Reshaping a helical minibinder against a molybdopterin synthase sulfur carrier subunit

The surface that the binder covers on this target, the molybdopterin synthase sulfur carrier subunit from Chloroflexota, combines a hydrophobic patch of strands and loops with an arginine-rich rim and the C-terminal tail. The binder has 78 residues and lays two helices across it. All complexes described here are models, and the binding outcomes are predicted from them rather than measured.

Target sequence: MKVTVRPFLFIRDALGDQREIEVKLNSSATISDLLTTLRREYGLPDEIPIGRGVFELFHGNEVRNMVILKDGRNIRFLEGMETKLEDGAEIALFPPVVGG

Starting binder sequence: HLSEKEIKMLIEMINDFSTMFEMLENDYKSEIKAAKKASGNEEAIEEVKEFYREMRREMLANMANMMKQFMEEVEKQQ

The predicted pose of the binder on its target:
């Protein structure tokens, strides 16, 4: 299947400054599988430097400081990281707040 | 004065924030509607409201911080 990833702000910069990225996945893929693919094949880093600190996206396998919407719905209100994807899904990735 | 490149970067940042706030507002409306349909429980509805209040607050702080960093980089060029 193919899904469209829409990264915003510095997450977009970390993914090569593309507004939309088509990602090929297995037919049974989840959000967790998408993030693994983005980290391994698209170079999405664990941390992004911001000023004198860092913006941590991943701590081990745990997602930090990233808002993830599937077709306009926050995955917190779906199945979280186990939310299943379907062909043509749109996945928005954007940061919330970096603490002081 | 901002350069033409700096103006384009600023406009892109503003457009990104506008799109993200619109997405959050649409998500909020959908979750409020779902919460009312499922139970109508005032406690459950308030939990959704609180979650989105916090997300909006965090997004506004991120916007302010990124605009501050952008202006600091502009001032270094001068």
């Amino acid at each position: 299947m193919k899904v469209t990833v829409r990264p915003f702000l510095f997450i977009r910069d970390a993914l090569g400054d593309q507004r939309e990225i088509e990602v090929k996945l297995n037919s049974s893929a989840t959000i967790s599988d998408l993030l693994t693919t983005l980290r391994r094949e698209y170079g999405l880093p664990d941390e992004i430097p911001i000023g004198r600190g860092v913006f941590e996206l991943f701590h081990g396998n745990e997602v930090r400081n990233m808002v993830i919407l599937k077709d306009g719905r926050n995955i917190r209100f779906l199945e979280g990281m186990e939310t299943k994807l379907e062909d043509g899904a749109e996945i928005a990735l954007f940061p919330p707040v970096v603490g002081g | 004065h901002l350069s033409e490149k700096e103006i384009k970067m600023l406009i892109e940042m503003i457009n990104d924030f506008s799109t993200m706030f619109e997405m959050l507002e649409n998500d909020y409306k959908s979750e409020i509607k779902a919460a009312k349909k499922a139970s109508g429980n005032e406690e459950a509805i308030e939990e959704v409201k609180e979650f989105y209040r916090e997300m909006r607050r965090e997004m506004l702080a991120n916007m302010a911080n990124m605009m501050k960093q952008f202006m600091e980089e502009v001032e270094k060029q001068q």

Every replacement is in the binder. Each mutant is made from, and compared with, the incumbent, the best design up to that point.

1. S30P changes a helix 1 serine that grazes target Arg73, and E58K reverses the charge of a helix 2 glutamate resting on target Val97. The mutant is predicted to bind worse, and the starting design stays. No reliable binding mode emerges. Proline may disrupt the helix, and lysine adds positive charge near an already basic surface, so either could be responsible.

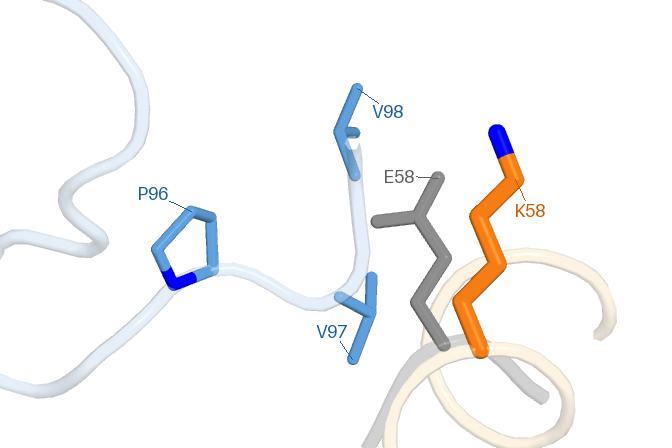
E58K beside target Pro96, Val97 and Val98, with the old side chain in gray, the new one in orange and target residues in blue. Throughout, dashed lines are the polar contacts of just the one model drawn; the text counts only contacts that most of the models share.

2. L24F and A61M enlarge two residues with no steady target contact, while D27L replaces an aspartate that lies against target Arg73 and Asn74 and hydrogen-bonds to the Asn74 backbone. Predicted affinity decreases, and the mutant is dropped. Its placement on the target is uncertain. A leucine side chain cannot hydrogen-bond, which makes D27L a natural suspect, though the added bulk elsewhere may contribute.

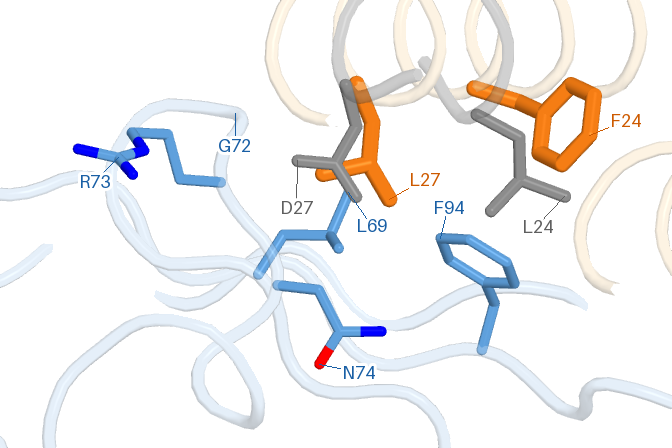
D27L and L24F with target Leu69, Gly72, Arg73, Asn74 and Phe94.

3. E31D shortens a glutamate that forms a salt bridge with target Arg73 and leans on Phe77. F51A removes a ring lying against target Arg76 and Phe77, and E58T alters the contact with target Val97. The combination is predicted to be deleterious and is discarded. The model finds no convincing complex, plausibly because two replacements withdraw from target Phe77 at once.

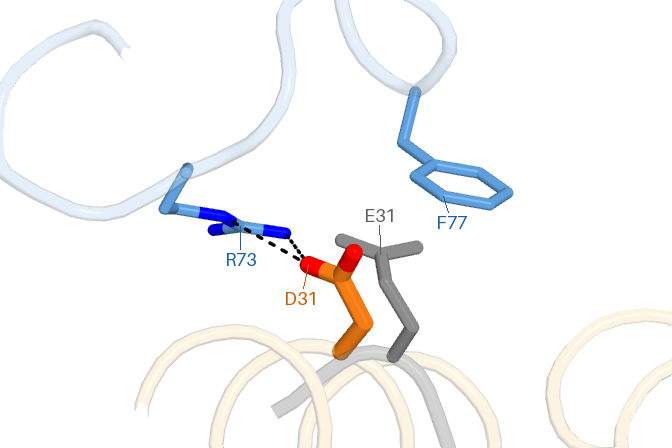
E31D with target Arg73 and Phe77.

4. E12D trims a residue that just reaches target Arg19, and E31P puts proline in place of the partner of target Arg73. This mutant is inferior by the score, leaving the incumbent unchanged. It has no well-defined pose. Proline both removes the carboxylate and interrupts helical hydrogen bonding, so it seems the likelier cause.

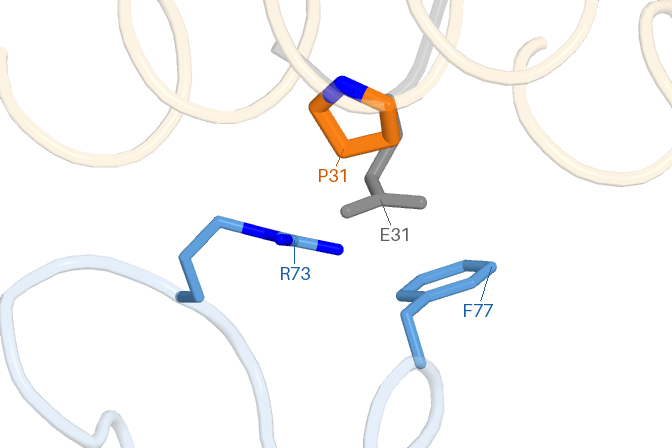
E31P, overlaid on the earlier design's pose, with target Arg73 and Phe77.

5. Three replacements fall in helix 2: Y52M at a tyrosine touching target Phe77, R57Y at a position without steady contact, and E58V opposite target Val97. Together they are predicted to be neutral, and none is kept. Met52 loses the Phe77 contact, Tyr57 gains nothing, and Val58 touches target Val98 as well as Val97. A loss and a gain may cancel; evidently position 58 need not be acidic.

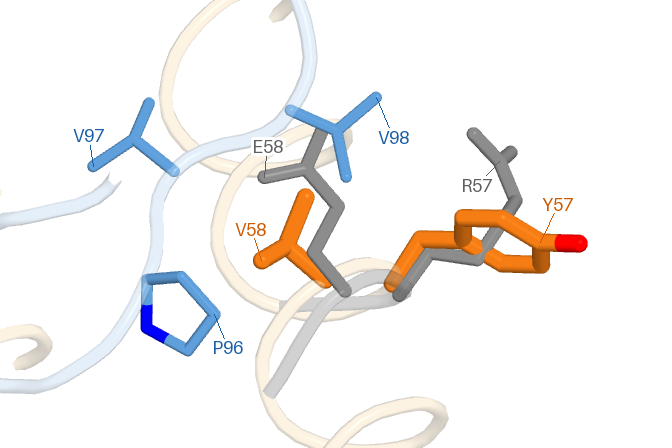
E58V and R57Y with target Pro96, Val97 and Val98.

6. E47A changes a residue off the interface, and Y52F removes the hydroxyl from the ring against target Phe77. N62G deletes a side chain that sits on target Pro96 and Val97, at a position hydrogen-bonded to the Pro96 backbone. Predicted affinity increases sharply, and all three pass into the new incumbent. Phe52 retains Phe77, Ala47 stays clear, and Gly62 only brushes target Val98, while binder Asp27 gains target Gly72. These contacts do not readily explain so large a gain. Perhaps glycine lets the target's tail settle closer, but no replacement is tested alone.

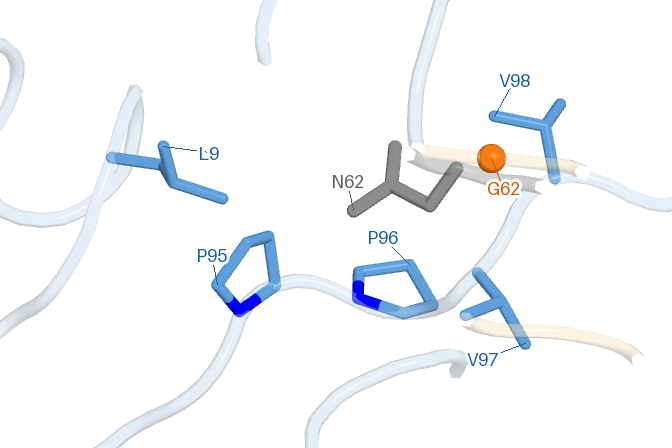
N62G with target Leu9 and Pro95 through Val98.

7. D16E lengthens an aspartate that contacts target Phe8 and Leu9, hydrogen-bonds to the Leu9 backbone and forms a salt bridge with Arg12. It comes with F17Y, against target Leu9, and F52L, against target Phe77. The mutant is predicted to bind far worse and is set aside. No dependable pose is found. Shifting a carboxylate with two polar partners could be costly, although the ring replacements confound that reading.

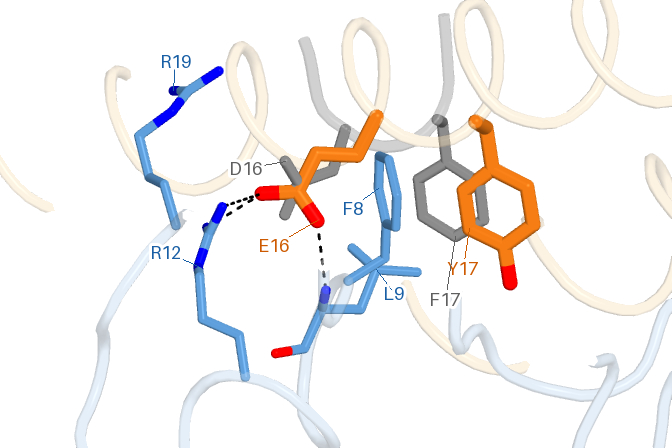
D16E and F17Y with target Phe8, Leu9, Arg12 and Arg19.

8. F17Y returns beside target Leu9, now with M20I at a methionine lying on target Phe8, Leu9 and Phe94. The pair is predicted to improve binding and is carried forward. Both residues keep their partners, and binder Met59 additionally reaches target Pro96. The less flexible isoleucine may fit this hydrophobic patch more snugly. Tyr17 is tolerated here, which points toward the other two replacements in mutant 7.

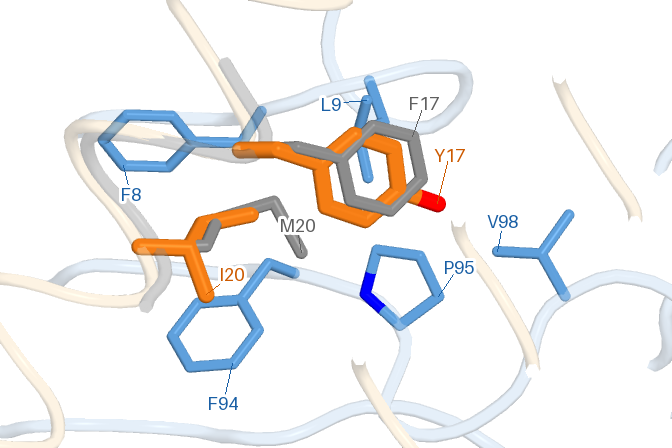
M20I and F17Y with target Phe8, Leu9, Phe94, Pro95 and Val98.

9. E31W exchanges the salt bridge partner of target Arg73 for a large aromatic, and M66I branches a residue now touching target Val98. Predicted affinity decreases steeply, so the incumbent stands. The binder cannot be placed with confidence. Losing the charge pair is a plausible reason, with isoleucine's different shape a possible second.

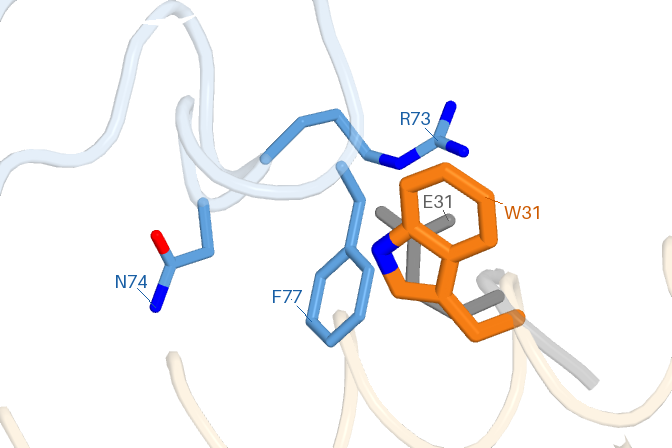
E31W with target Arg73, Asn74 and Phe77.

10. T19W and M66Y introduce aromatics at positions contacting target Phe8 and Val98, respectively. They are predicted to impair binding and are not retained. Trp19 still lies on Phe8, while Tyr66 trades Val98 for target Leu9 and Phe10. The contacts give no clear reason, though the rings may fit less comfortably than the smaller side chains.

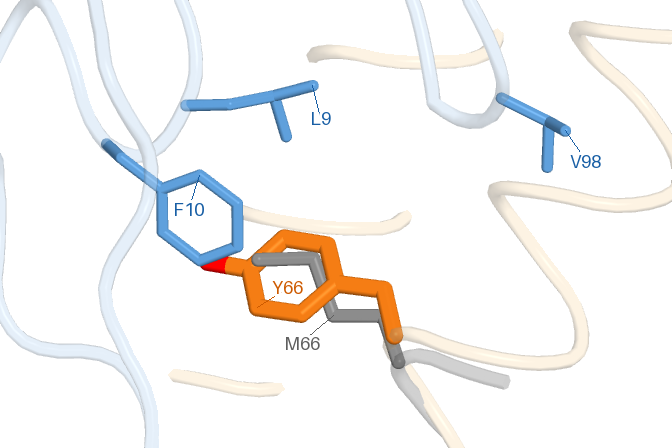
M66Y with target Leu9, Phe10 and Val98.

11. M59V shortens a residue against target Phe94 and Pro96, and N65Q extends one that hydrogen-bonds to the backbone of target Val98. This mutant is superior by the score and becomes the incumbent. Val59 gives up Phe94 but keeps Pro96, now with a hydrogen bond between the two backbones; Gln65 merely skims Val98. A smaller residue at 59 may let the tail approach helix 2, though the two effects are not separated.

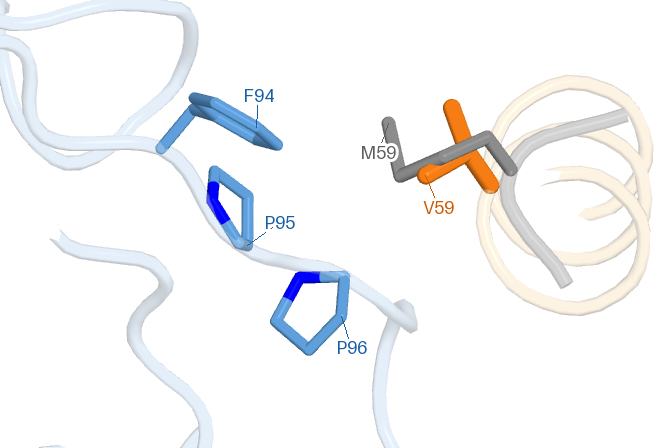
M59V with target Phe94, Pro95 and Pro96.

12. E58D, G62I and Q65H all face the target's tail, where Glu58 rests on Val97, Gly62 grazes Val97 and Val98, and Gln65 grazes Val98. The set is predicted to be strongly deleterious and is rejected. Asp58 contacts both target valines, Ile62 presses on target Pro96 and Val97, and His65 just reaches target Ile50. Meanwhile binder Val59 loses both its packing and its hydrogen bond with Pro96. Bulk at 62 probably wedges the tail away, consistent with the gain that accompanied N62G.

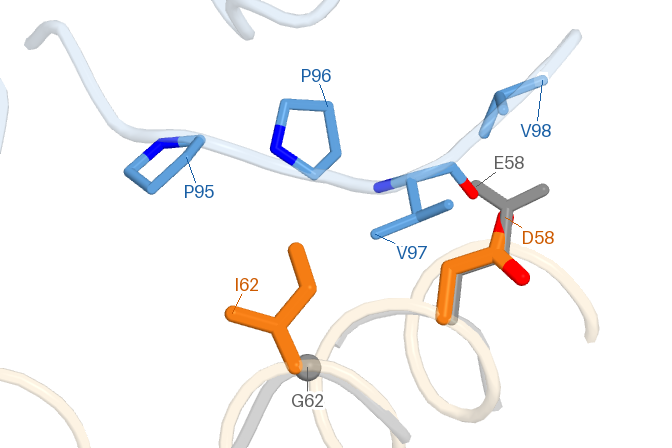
E58D and G62I with target Pro95 through Val98.

13. A34I enlarges a residue without steady contact, M66L replaces one touching target Leu9 and Val98, and Q69I replaces one at the fringe of target Ile50 and Val98. The mutant is predicted to bind better, and all three are kept. Ile34 brushes target Arg73, Leu66 keeps only Val98, and Ile69 settles against Ile50. That new aliphatic pairing is an attractive explanation, but the credit may be shared.

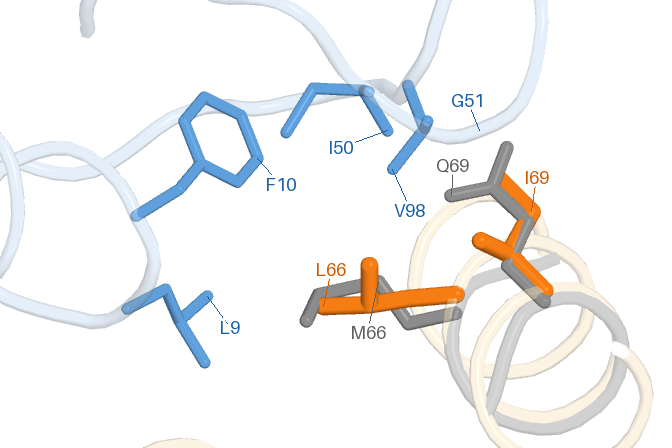
M66L and Q69I with target Leu9, Phe10, Ile50, Gly51 and Val98.

14. D27N and E31S neutralize the two acids facing the target's Gly72 to Asn74 loop, and I69F puts a ring in place of the contact with target Ile50. Predicted affinity decreases greatly, and the incumbent is retained. The model yields no trustworthy arrangement. Asparagine nearly preserves aspartate's shape, so lost charge around target Arg73 is a reasonable inference, though crowding at 69 remains possible.

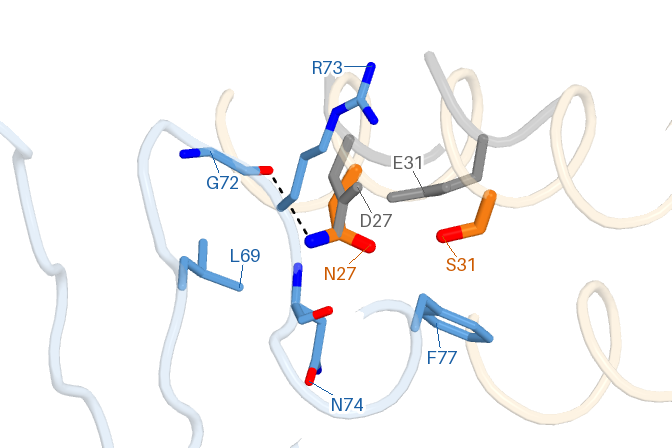
D27N and E31S with target Leu69, Gly72, Arg73, Asn74 and Phe77.

15. L24K and E58R place positive charges at residues that now lie on target Phe94 and Val97, respectively. They are predicted to impair binding severely and are discarded. The pose becomes unresolved. Lysine would be expensive to bury against Phe94, and both charges may be repelled by the target's arginines.

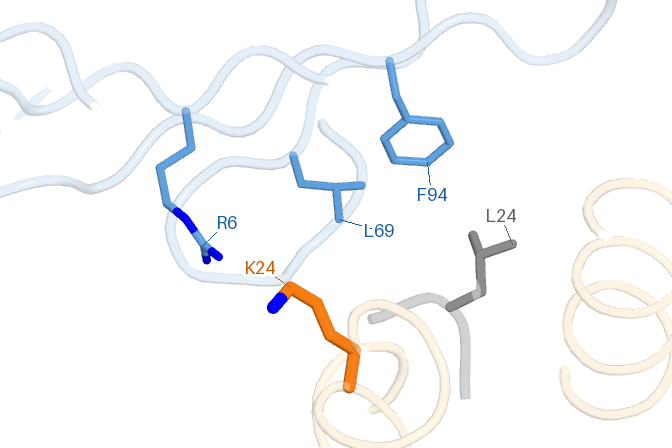
L24K, overlaid on the earlier design's pose, with target Arg6, Leu69 and Phe94.

16. D16E again lengthens the partner of target Phe8, Leu9 and Arg12, this time with V48M and E73Y at residues marginally touching target Phe77 and Gly51, respectively. The mutant is far inferior by the score and is not adopted. Glu16 keeps every interaction, Met48 reaches Phe77, Tyr73 has no steady contact, and binder Met55 loses target Val67. These modest changes hardly explain the drop. The longer acid may hold its contacts only by displacing the helix, which would also fit mutant 7.

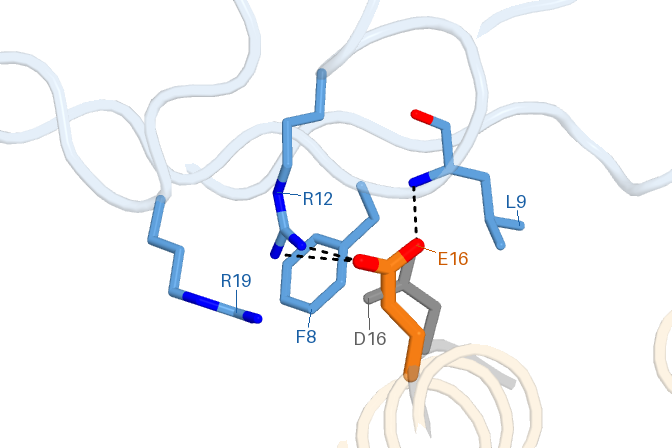
D16E with target Phe8, Leu9, Arg12 and Arg19.

17. E12G, D16K and E31M replace three acids that form salt bridges with target Arg19, Arg12 and Arg73, respectively. The mutant is predicted to bind much worse, so the incumbent stays. No credible complex forms in the model. All three charge pairs become impossible, and Lys16 would probably repel Arg12.

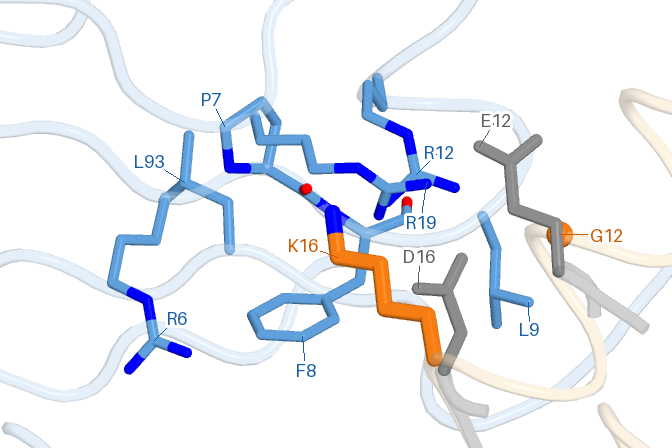
D16K and E12G, overlaid on the earlier design's pose, with target residues including Phe8, Leu9, Arg12 and Arg19.

18. D27Q changes the hydrogen-bond partner of target Asn74, while E31D and E58D shorten the glutamates against target Arg73 and Val97. The combination is predicted to be highly deleterious and is dropped. Its position on the target is again doubtful. Aspartate at 31 keeps the charge but may lack the reach, as in mutant 3, and Gln27 removes a neighboring charge.

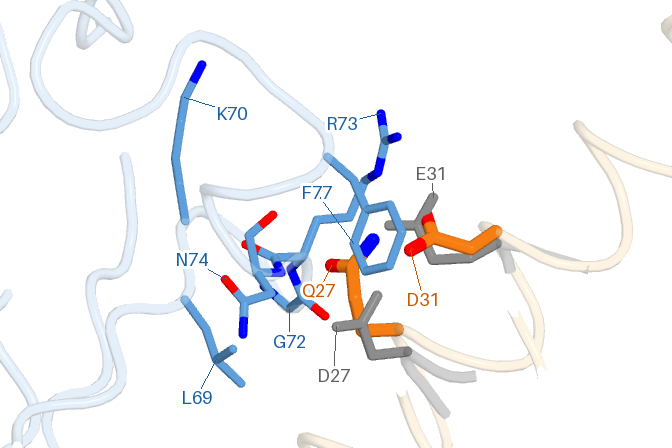
D27Q and E31D, overlaid on the earlier design's pose, with target residues including Gly72, Arg73, Asn74 and Phe77.

The best design overall is mutant 13, which carries F17Y, M20I, A34I, E47A, Y52F, M59V, N62G, N65Q, M66L and Q69I. It is predicted to bind far better than the starting design, and its interface is modeled with confidence.

Final binder sequence: HLSEKEIKMLIEMINDYSTIFEMLENDYKSEIKIAKKASGNEEAIEAVKEFFREMRREVLAGMAQLMKIFMEEVEKQQ

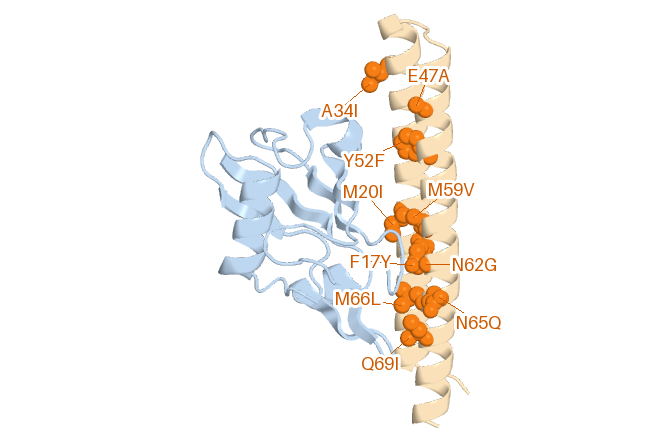
The final complex, with the target in pale blue, the binder in pale orange and side chains that differ from the start as orange spheres.

The predictions favor a hydrophobic center flanked by well-placed acids. On binder helix 1, Tyr17, Thr19, Ile20, Met23 and Leu24 cover the target patch of Phe8, Leu9, Leu69, Ala92 and Phe94. Binder Glu12, Asp16 and Glu31 pair with target Arg19, Arg12 and Arg73, and binder Asp27 bonds to the target Asn74 backbone. Every mutant altering 16, 27 or 31 is predicted to bind worse, even when the charge is conserved, so length seems to matter too, although other replacements were always present.

On helix 2, the models favor aromatics at 51 and 52 against target Phe77 and methionine at 55 against target Val67. Along the target's tail they favor small residues, Val59 and Gly62, followed by aliphatic Leu66 and Ile69 against target Val98 and Ile50. They argue against bulk at 62, proline within helix 1, large rings at 19, 66 or 69, and added positive charge facing this arginine-rich surface.